# Side-chain replacements in a nanobody against a phenylalanine–tRNA ligase domain

The target is the tRNA-binding domain of the phenylalanine–tRNA ligase beta subunit from Sodalis glossinidius.

Target sequence: AGRFTGVVVGRVVECRQHSNADKLRVTKVDVGGERLLDIVCGAPNCRAGLRVAVAMLGAVLPGDFKIKVAKLRGEPSEGMLCSFSELGITGDHDGIIELPAEAPIGQDIR

Starting nanobody, numbered sequentially along the chain: EVQLQESGGGLVQAGGSLRLSCAASGRTSIIFIVGWFRQAPGKEREFVAEIILRLDVTYYADSVKGRFTISRDNAKNTVYLQMNSLKPEDTAVYYCAAVVNSDDLYAYWGQGTQVTVSS

All structures and effects on binding here are computed predictions, presumably reasonable but not measured.

## 1. R54L

R54L, in the binder's CDR2, is predicted to be a large regression from the starting design, our first reference. Arg54 lies against target Phe65 and Met80, whereas the leucine variant cannot be placed on the target with confidence. Leucine might seem a natural partner for two hydrophobic residues, but it is shorter, branched and uncharged, so the loss may reflect a need for arginine's reach or charge. Arg54 stays.

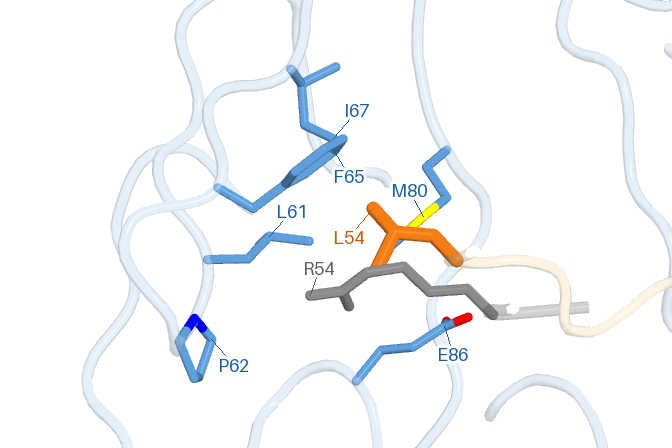
R54L beside target Phe65, Met80 and Glu86, with the old side chain in gray, the new one in orange and target residues in blue. In every panel, a dashed line is a polar contact in that particular model; some don't hold up in repeat predictions, and the text doesn't count them.

## 2. I30T

With I30T in CDR1, the target is expected to find the binder a tighter partner. Isoleucine and threonine both only graze target Gly63, Asp64 and Phe65, so the local contacts do not explain the gain. Elsewhere, binder Leu55 picks up a contact with target Cys41. Threonine keeps the branched beta carbon while being more polar, which may suit a position on the fringe of the interface. This variant becomes the reference.

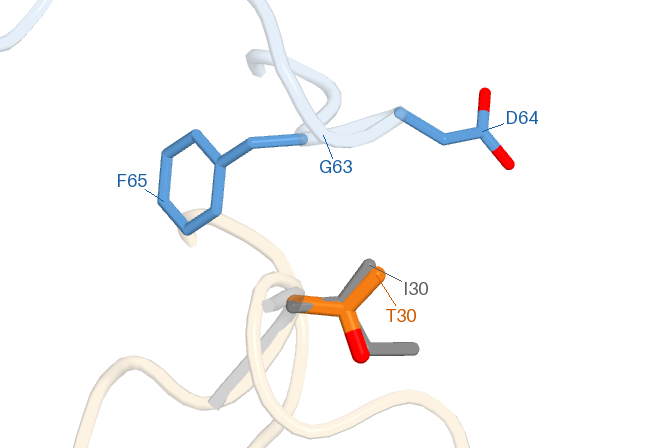
I30T beside target Gly63, Asp64 and Phe65.

## 3. F32V

Computed against the reference, F32V in CDR1 is strongly negative for binding. The ring of Phe32 spans target Phe65 and Leu72, while valine reaches only Leu72.

The binder also shifts on the target. Its Ile33, Ile52 and Tyr59 gain contacts with target Leu72, Leu24 and Ala21, respectively. However, binder Arg27 loses its salt bridge to target Asp64, and binder Ser29 loses both its hydrogen bond and its packing with target Gly63. The large ring probably helps seat CDR1, and Phe32 is kept.

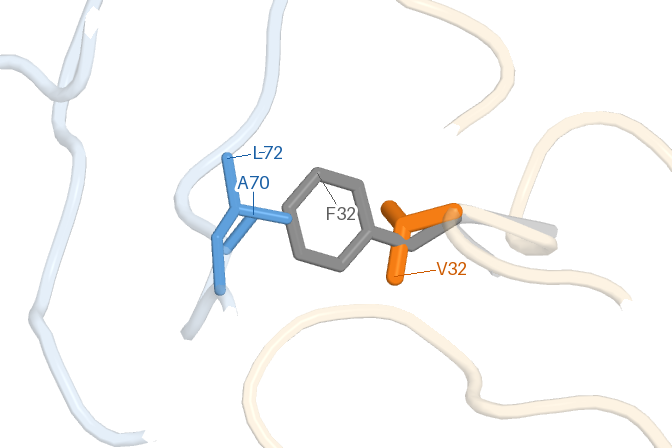
F32V near target Ala70 and Leu72, with the old binder laid onto the new pose.

## 4. R54N

R54N is a large predicted step back from the reference. Arg54 now forms a salt bridge with Glu86, in a target helix, as well as touching target Phe65 and Met80. With asparagine, no reliable binding arrangement emerges. A short, neutral amide presumably cannot replace a long chain with a charged tip, so polarity alone seems insufficient. The replacement is dropped.

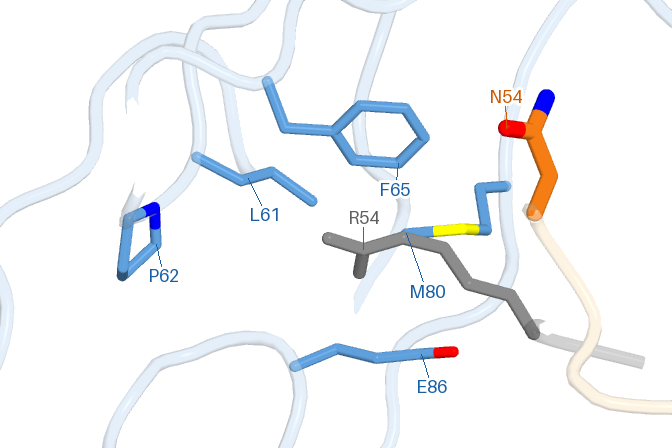
R54N with target Phe65, Met80 and Glu86.

## 5. T30S

Building in T30S is predicted to make the binder a much looser partner. Thr30 makes only glancing contact with target Gly63, Asp64 and Phe65, yet removing its methyl group leaves the whole complex uncertain. Those contacts cannot account for so large an effect. One possibility is that beta branching, which isoleucine and threonine share and serine lacks, helps shape CDR1. Thr30 stays.

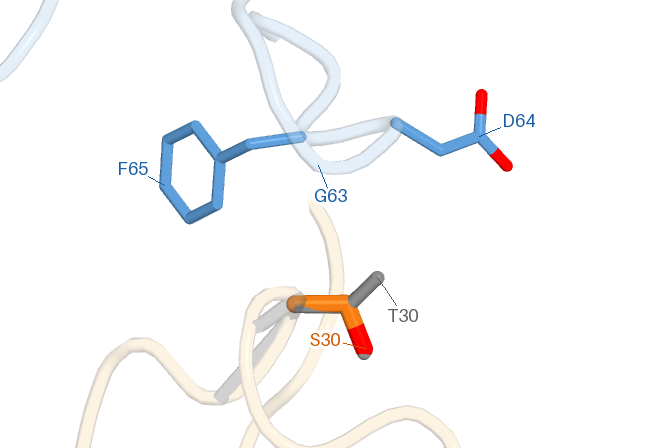
T30S laid onto the earlier design's pose, next to target Gly63, Asp64 and Phe65.

## 6. S102P

The computed outcome for S102P, in CDR3, is sharply negative for binding. Ser102 rests against target Phe65 and Ile67, makes a backbone-to-backbone hydrogen bond with target Lys66, and also bonds to the backbone of target Lys68. The proline variant has no convincing placement. Proline lacks both a backbone NH and a hydroxyl, and it restricts the loop's shape, any of which could spoil pairing with this target strand. Ser102 is retained.

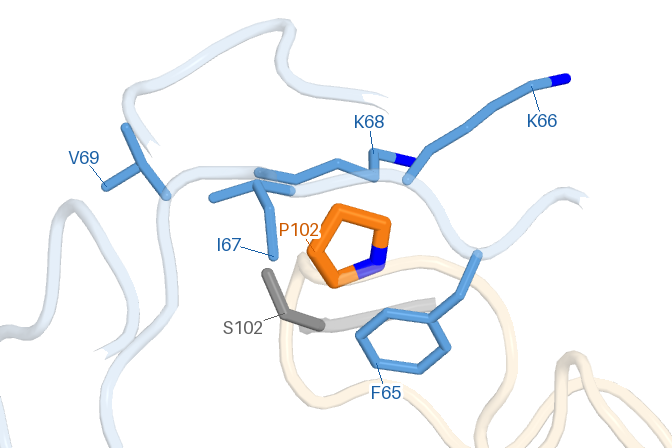
S102P laid onto the earlier design's pose, along target Phe65, Lys66, Ile67 and Lys68.

## 7. N101K

N101K, also in CDR3, falls far below the reference in predicted binding. Asn101 lies against target Lys66 and hydrogen-bonds to its backbone, but with lysine the binder finds no dependable fit. The replacement brings a long, positive side chain toward target Lys66 and Lys68, so repulsion and loss of the short hydrogen-bonding group are both plausible causes. The reference is unchanged.

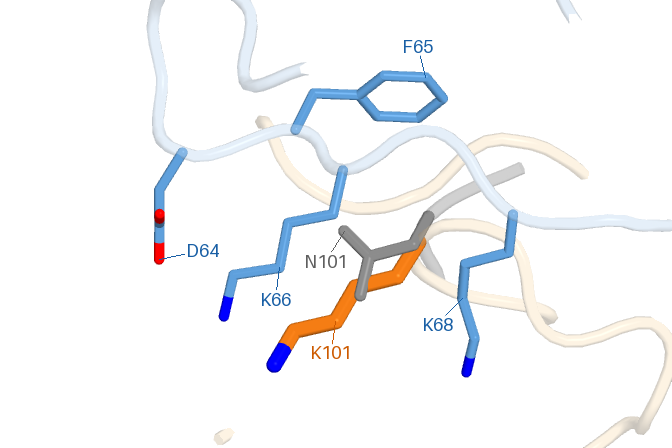
N101K laid onto the earlier design's pose, near target Asp64, Lys66 and Lys68.

## 8. N101L

If N101L goes into the binder, the target is expected to hold it far more loosely. Leucine is roughly as long as asparagine, but its side chain cannot hydrogen-bond to the backbone of target Lys66, and no trustworthy complex results. Since leucine is neutral, repulsion cannot be the whole story at this position. The polar group itself seems to matter, and leucine is not adopted.

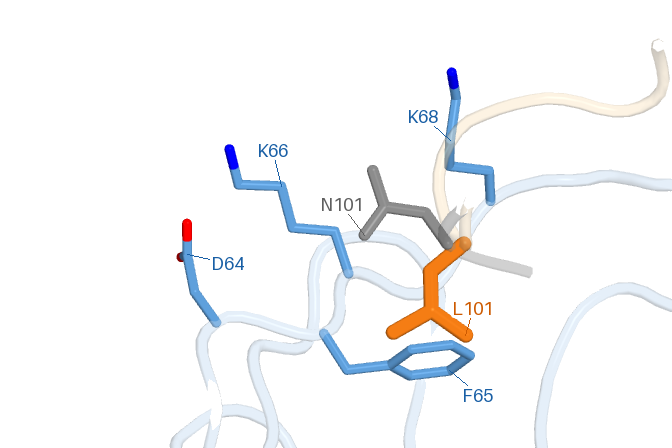
N101L laid onto the earlier design's pose, near target Phe65, Lys66 and Lys68.

## 9. N101E

Compared with the reference, N101E computes as heavily unfavorable for binding. Where asparagine has a defined contact with target Lys66, glutamate leaves the binder's position unresolved. A negative charge looks attractive beside target Lys66 and Lys68, but glutamate is a methylene longer than asparagine and may carry its polar end past the backbone site. This variant is set aside.

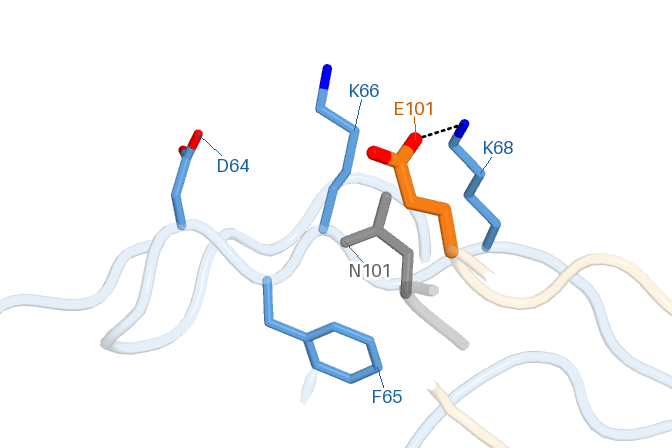
N101E with target Asp64, Lys66 and Lys68.

## 10. N101D

N101D is a predicted improvement on the reference. Aspartate preserves the packing against target Lys66 and the hydrogen bond to its backbone, then adds packing and a salt bridge with target Lys68. Binder Leu55 loses its contact with target Cys41, but the balance is still favorable.

The comparison with glutamate is useful because the charge is the same. Apparently that charge pays off only when delivered with asparagine's length and shape. The new reference carries I30T and N101D.

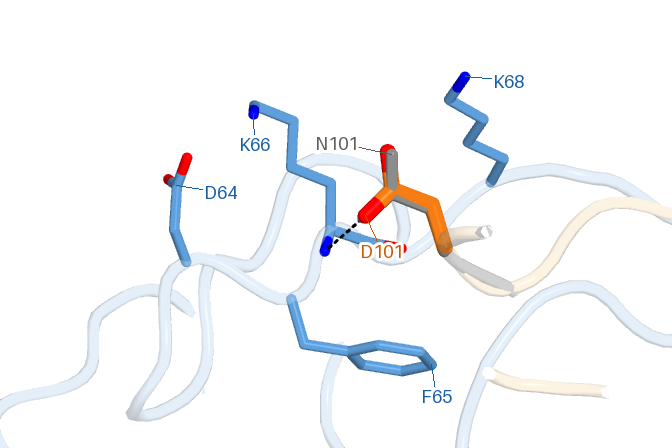
N101D with target Asp64, Lys66 and Lys68.

## 11. S102R

With S102R, the binder is modelled as a much weaker partner. In this reference, Ser102 sits against target Phe65 and Ile67 and pairs its backbone with that of target Lys66. The arginine variant cannot be positioned reliably. Such a close backbone approach probably leaves little room for a bulky side chain, and the nearby target lysines may disfavor another positive charge. Ser102 stays.

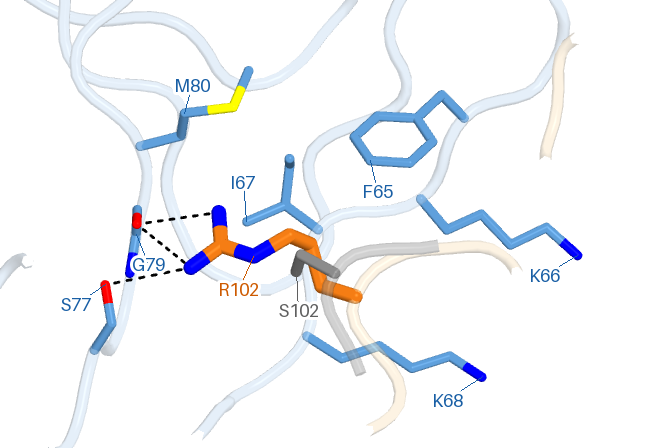
S102R among target Phe65, Lys66, Ile67, Lys68 and Met80.

## 12. S29W

The calculated effect of S29W, in CDR1, is strongly negative for binding. Ser29 nestles against target Gly63 and hydrogen-bonds to its backbone, while tryptophan yields no credible docked arrangement. Glycine has no side chain, so a small hydroxyl-bearing residue can come right up to the main chain. An indole ring is likely too large to do the same. Ser29 is kept.

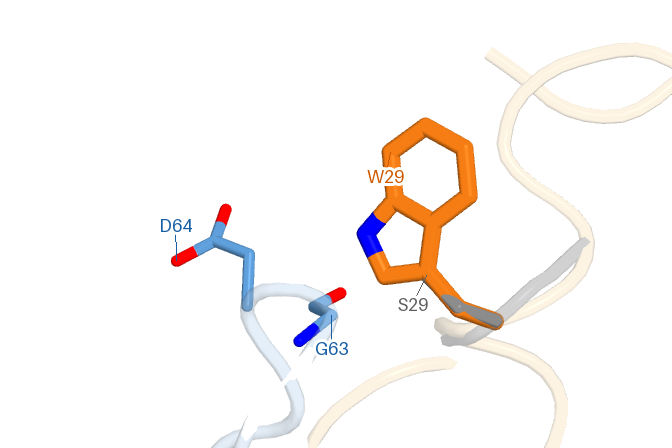
S29W laid onto the earlier design's pose, beside target Gly63 and Asp64.

## 13. D101H

D101H is a major predicted regression from the reference. Asp101 engages both the backbone of target Lys66 and the charge of target Lys68, and with histidine the binding mode becomes uncertain. Histidine can form hydrogen bonds, but its ring is bulkier, presents its polar atoms differently and carries no negative charge. This suggests that geometry matters as well as polarity. Asp101 remains.

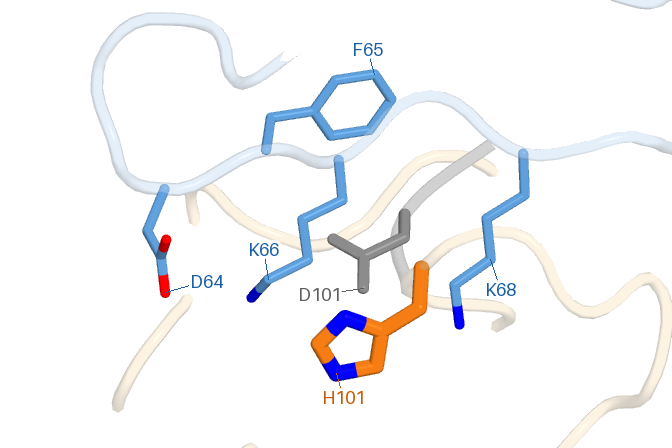
D101H laid onto the earlier design's pose, near target Lys66 and Lys68.

## 14. D101V

Put D101V into the binder and the predicted grip on the target is far looser. Valine's side chain can supply neither aspartate's hydrogen bond to target Lys66 nor its salt bridge with target Lys68, and no well-defined complex appears. Together with the leucine result, this argues that a compact side chain is not enough without a suitable polar tip. The reference keeps Asp101.

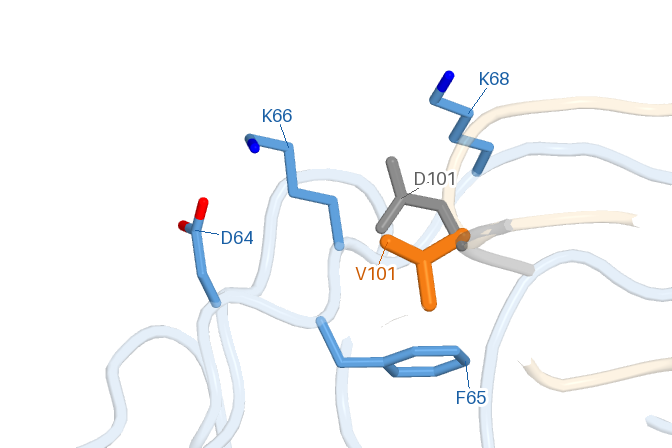
D101V laid onto the earlier design's pose, near target Lys66 and Lys68.

## 15. E50H

Computed against the reference, E50H in CDR2 is very damaging to binding. Glu50 forms a salt bridge with target Arg73, whereas the histidine variant has no clear position on the target. Histidine is mostly uncharged at neutral pH, so the simplest reading is that Arg73 needs an acidic partner here. Glu50 stays.

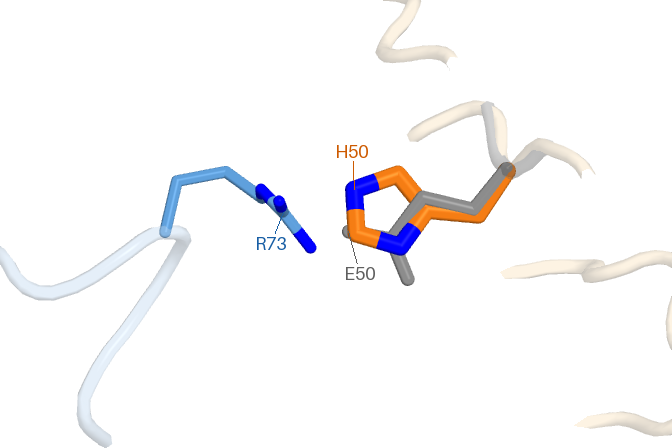
E50H laid onto the earlier design's pose, with target Arg73.

## 16. R54L

R54L, now made alongside I30T and N101D, is again a large predicted regression. Arginine touches target Phe65 and Met80 and pairs with target Glu86, while leucine once more leaves the docking in doubt. The gains in CDR1 and CDR3 evidently do not compensate for losing this CDR2 side chain, so Arg54 is retained.

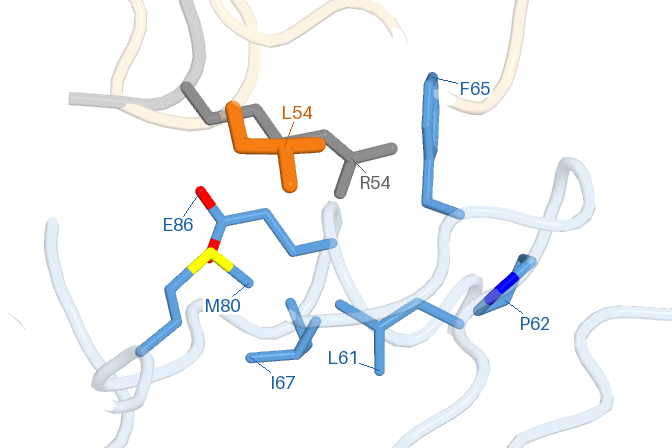
R54L with target Phe65, Ile67, Met80 and Glu86.

## 17. Y59W

With Y59W in CDR2, the target is expected to find the binder an essentially unchanged partner. Tyr59 leans on target Arg73, and tryptophan keeps that contact while also reaching target Asn20 and Ala21. Either aromatic ring can lie against an arginine, and the extra contacts apparently add little. Touching more of the target does not guarantee a gain, and the reference keeps Tyr59.

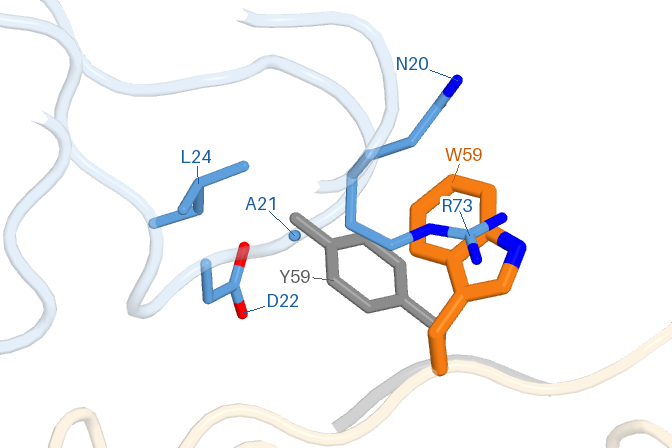
Y59W beside target Asn20, Ala21 and Arg73.

## 18. V57S

The computed outcome for V57S, in CDR2, is positive for binding. Val57 contacts target Lys23 and Leu24. Serine gives up Lys23, keeps Leu24, and hydrogen-bonds to target Arg73 through both its backbone and its side chain.

Nearby, binder Ile52 now meets target Arg73, and binder Leu55 gains contacts with target Leu24 and Cys41. The smaller, polar residue may let CDR2 settle closer while satisfying the arginine's hydrogen-bond donors. V57S is carried forward.

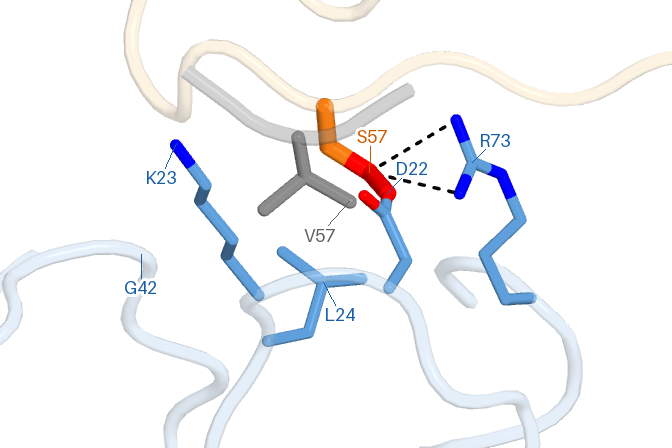
V57S with target Lys23, Leu24 and Arg73.

## The resulting design and what the target favors

The best design overall combines I30T, N101D and V57S. It is predicted to bind far better than the starting nanobody, with a confidently modelled interface.

Final sequence: EVQLQESGGGLVQAGGSLRLSCAASGRTSTIFIVGWFRQAPGKEREFVAEIILRLDSTYYADSVKGRFTISRDNAKNTVYLQMNSLKPEDTAVYYCAAVVDSDDLYAYWGQGTQVTVSS

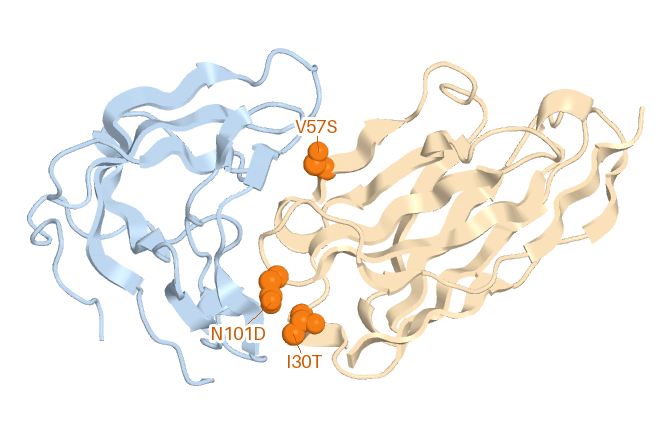
The whole final complex, with the target in pale blue, the binder in pale orange and the side chains from I30T, N101D and V57S as orange spheres.

Along the target stretch from Phe65 to Lys71, the predictions favor short polar residues in CDR3. Aspartate does best at binder position 101, with asparagine the only workable alternative tried, and serine at 102 allows close backbone pairing. Binder Asp103 and Asp104 bond to target Lys68 and the backbone of Lys71, respectively, though neither is tested by replacement.

In CDR2, the predictions favor surrounding target Arg73 with an acid at binder position 50, a small hydrogen-bonding residue at 57 and an aromatic ring at 59. Arginine suits position 54, where it reaches both the target's Phe65–Met80 patch and its Glu86. In CDR1, the preferred residues are a small serine at 29, a beta-branched threonine at 30, and a phenylalanine at 32 that bridges target Phe65 and Leu72.

On these predictions, avoid shortening binder Phe32 or Arg54, removing the charge at 50, losing the branch at 30, adding bulk at 29 or 102, and placing proline at 102. At 101, avoid longer, bulkier or nonpolar side chains, even when the charge looks complementary.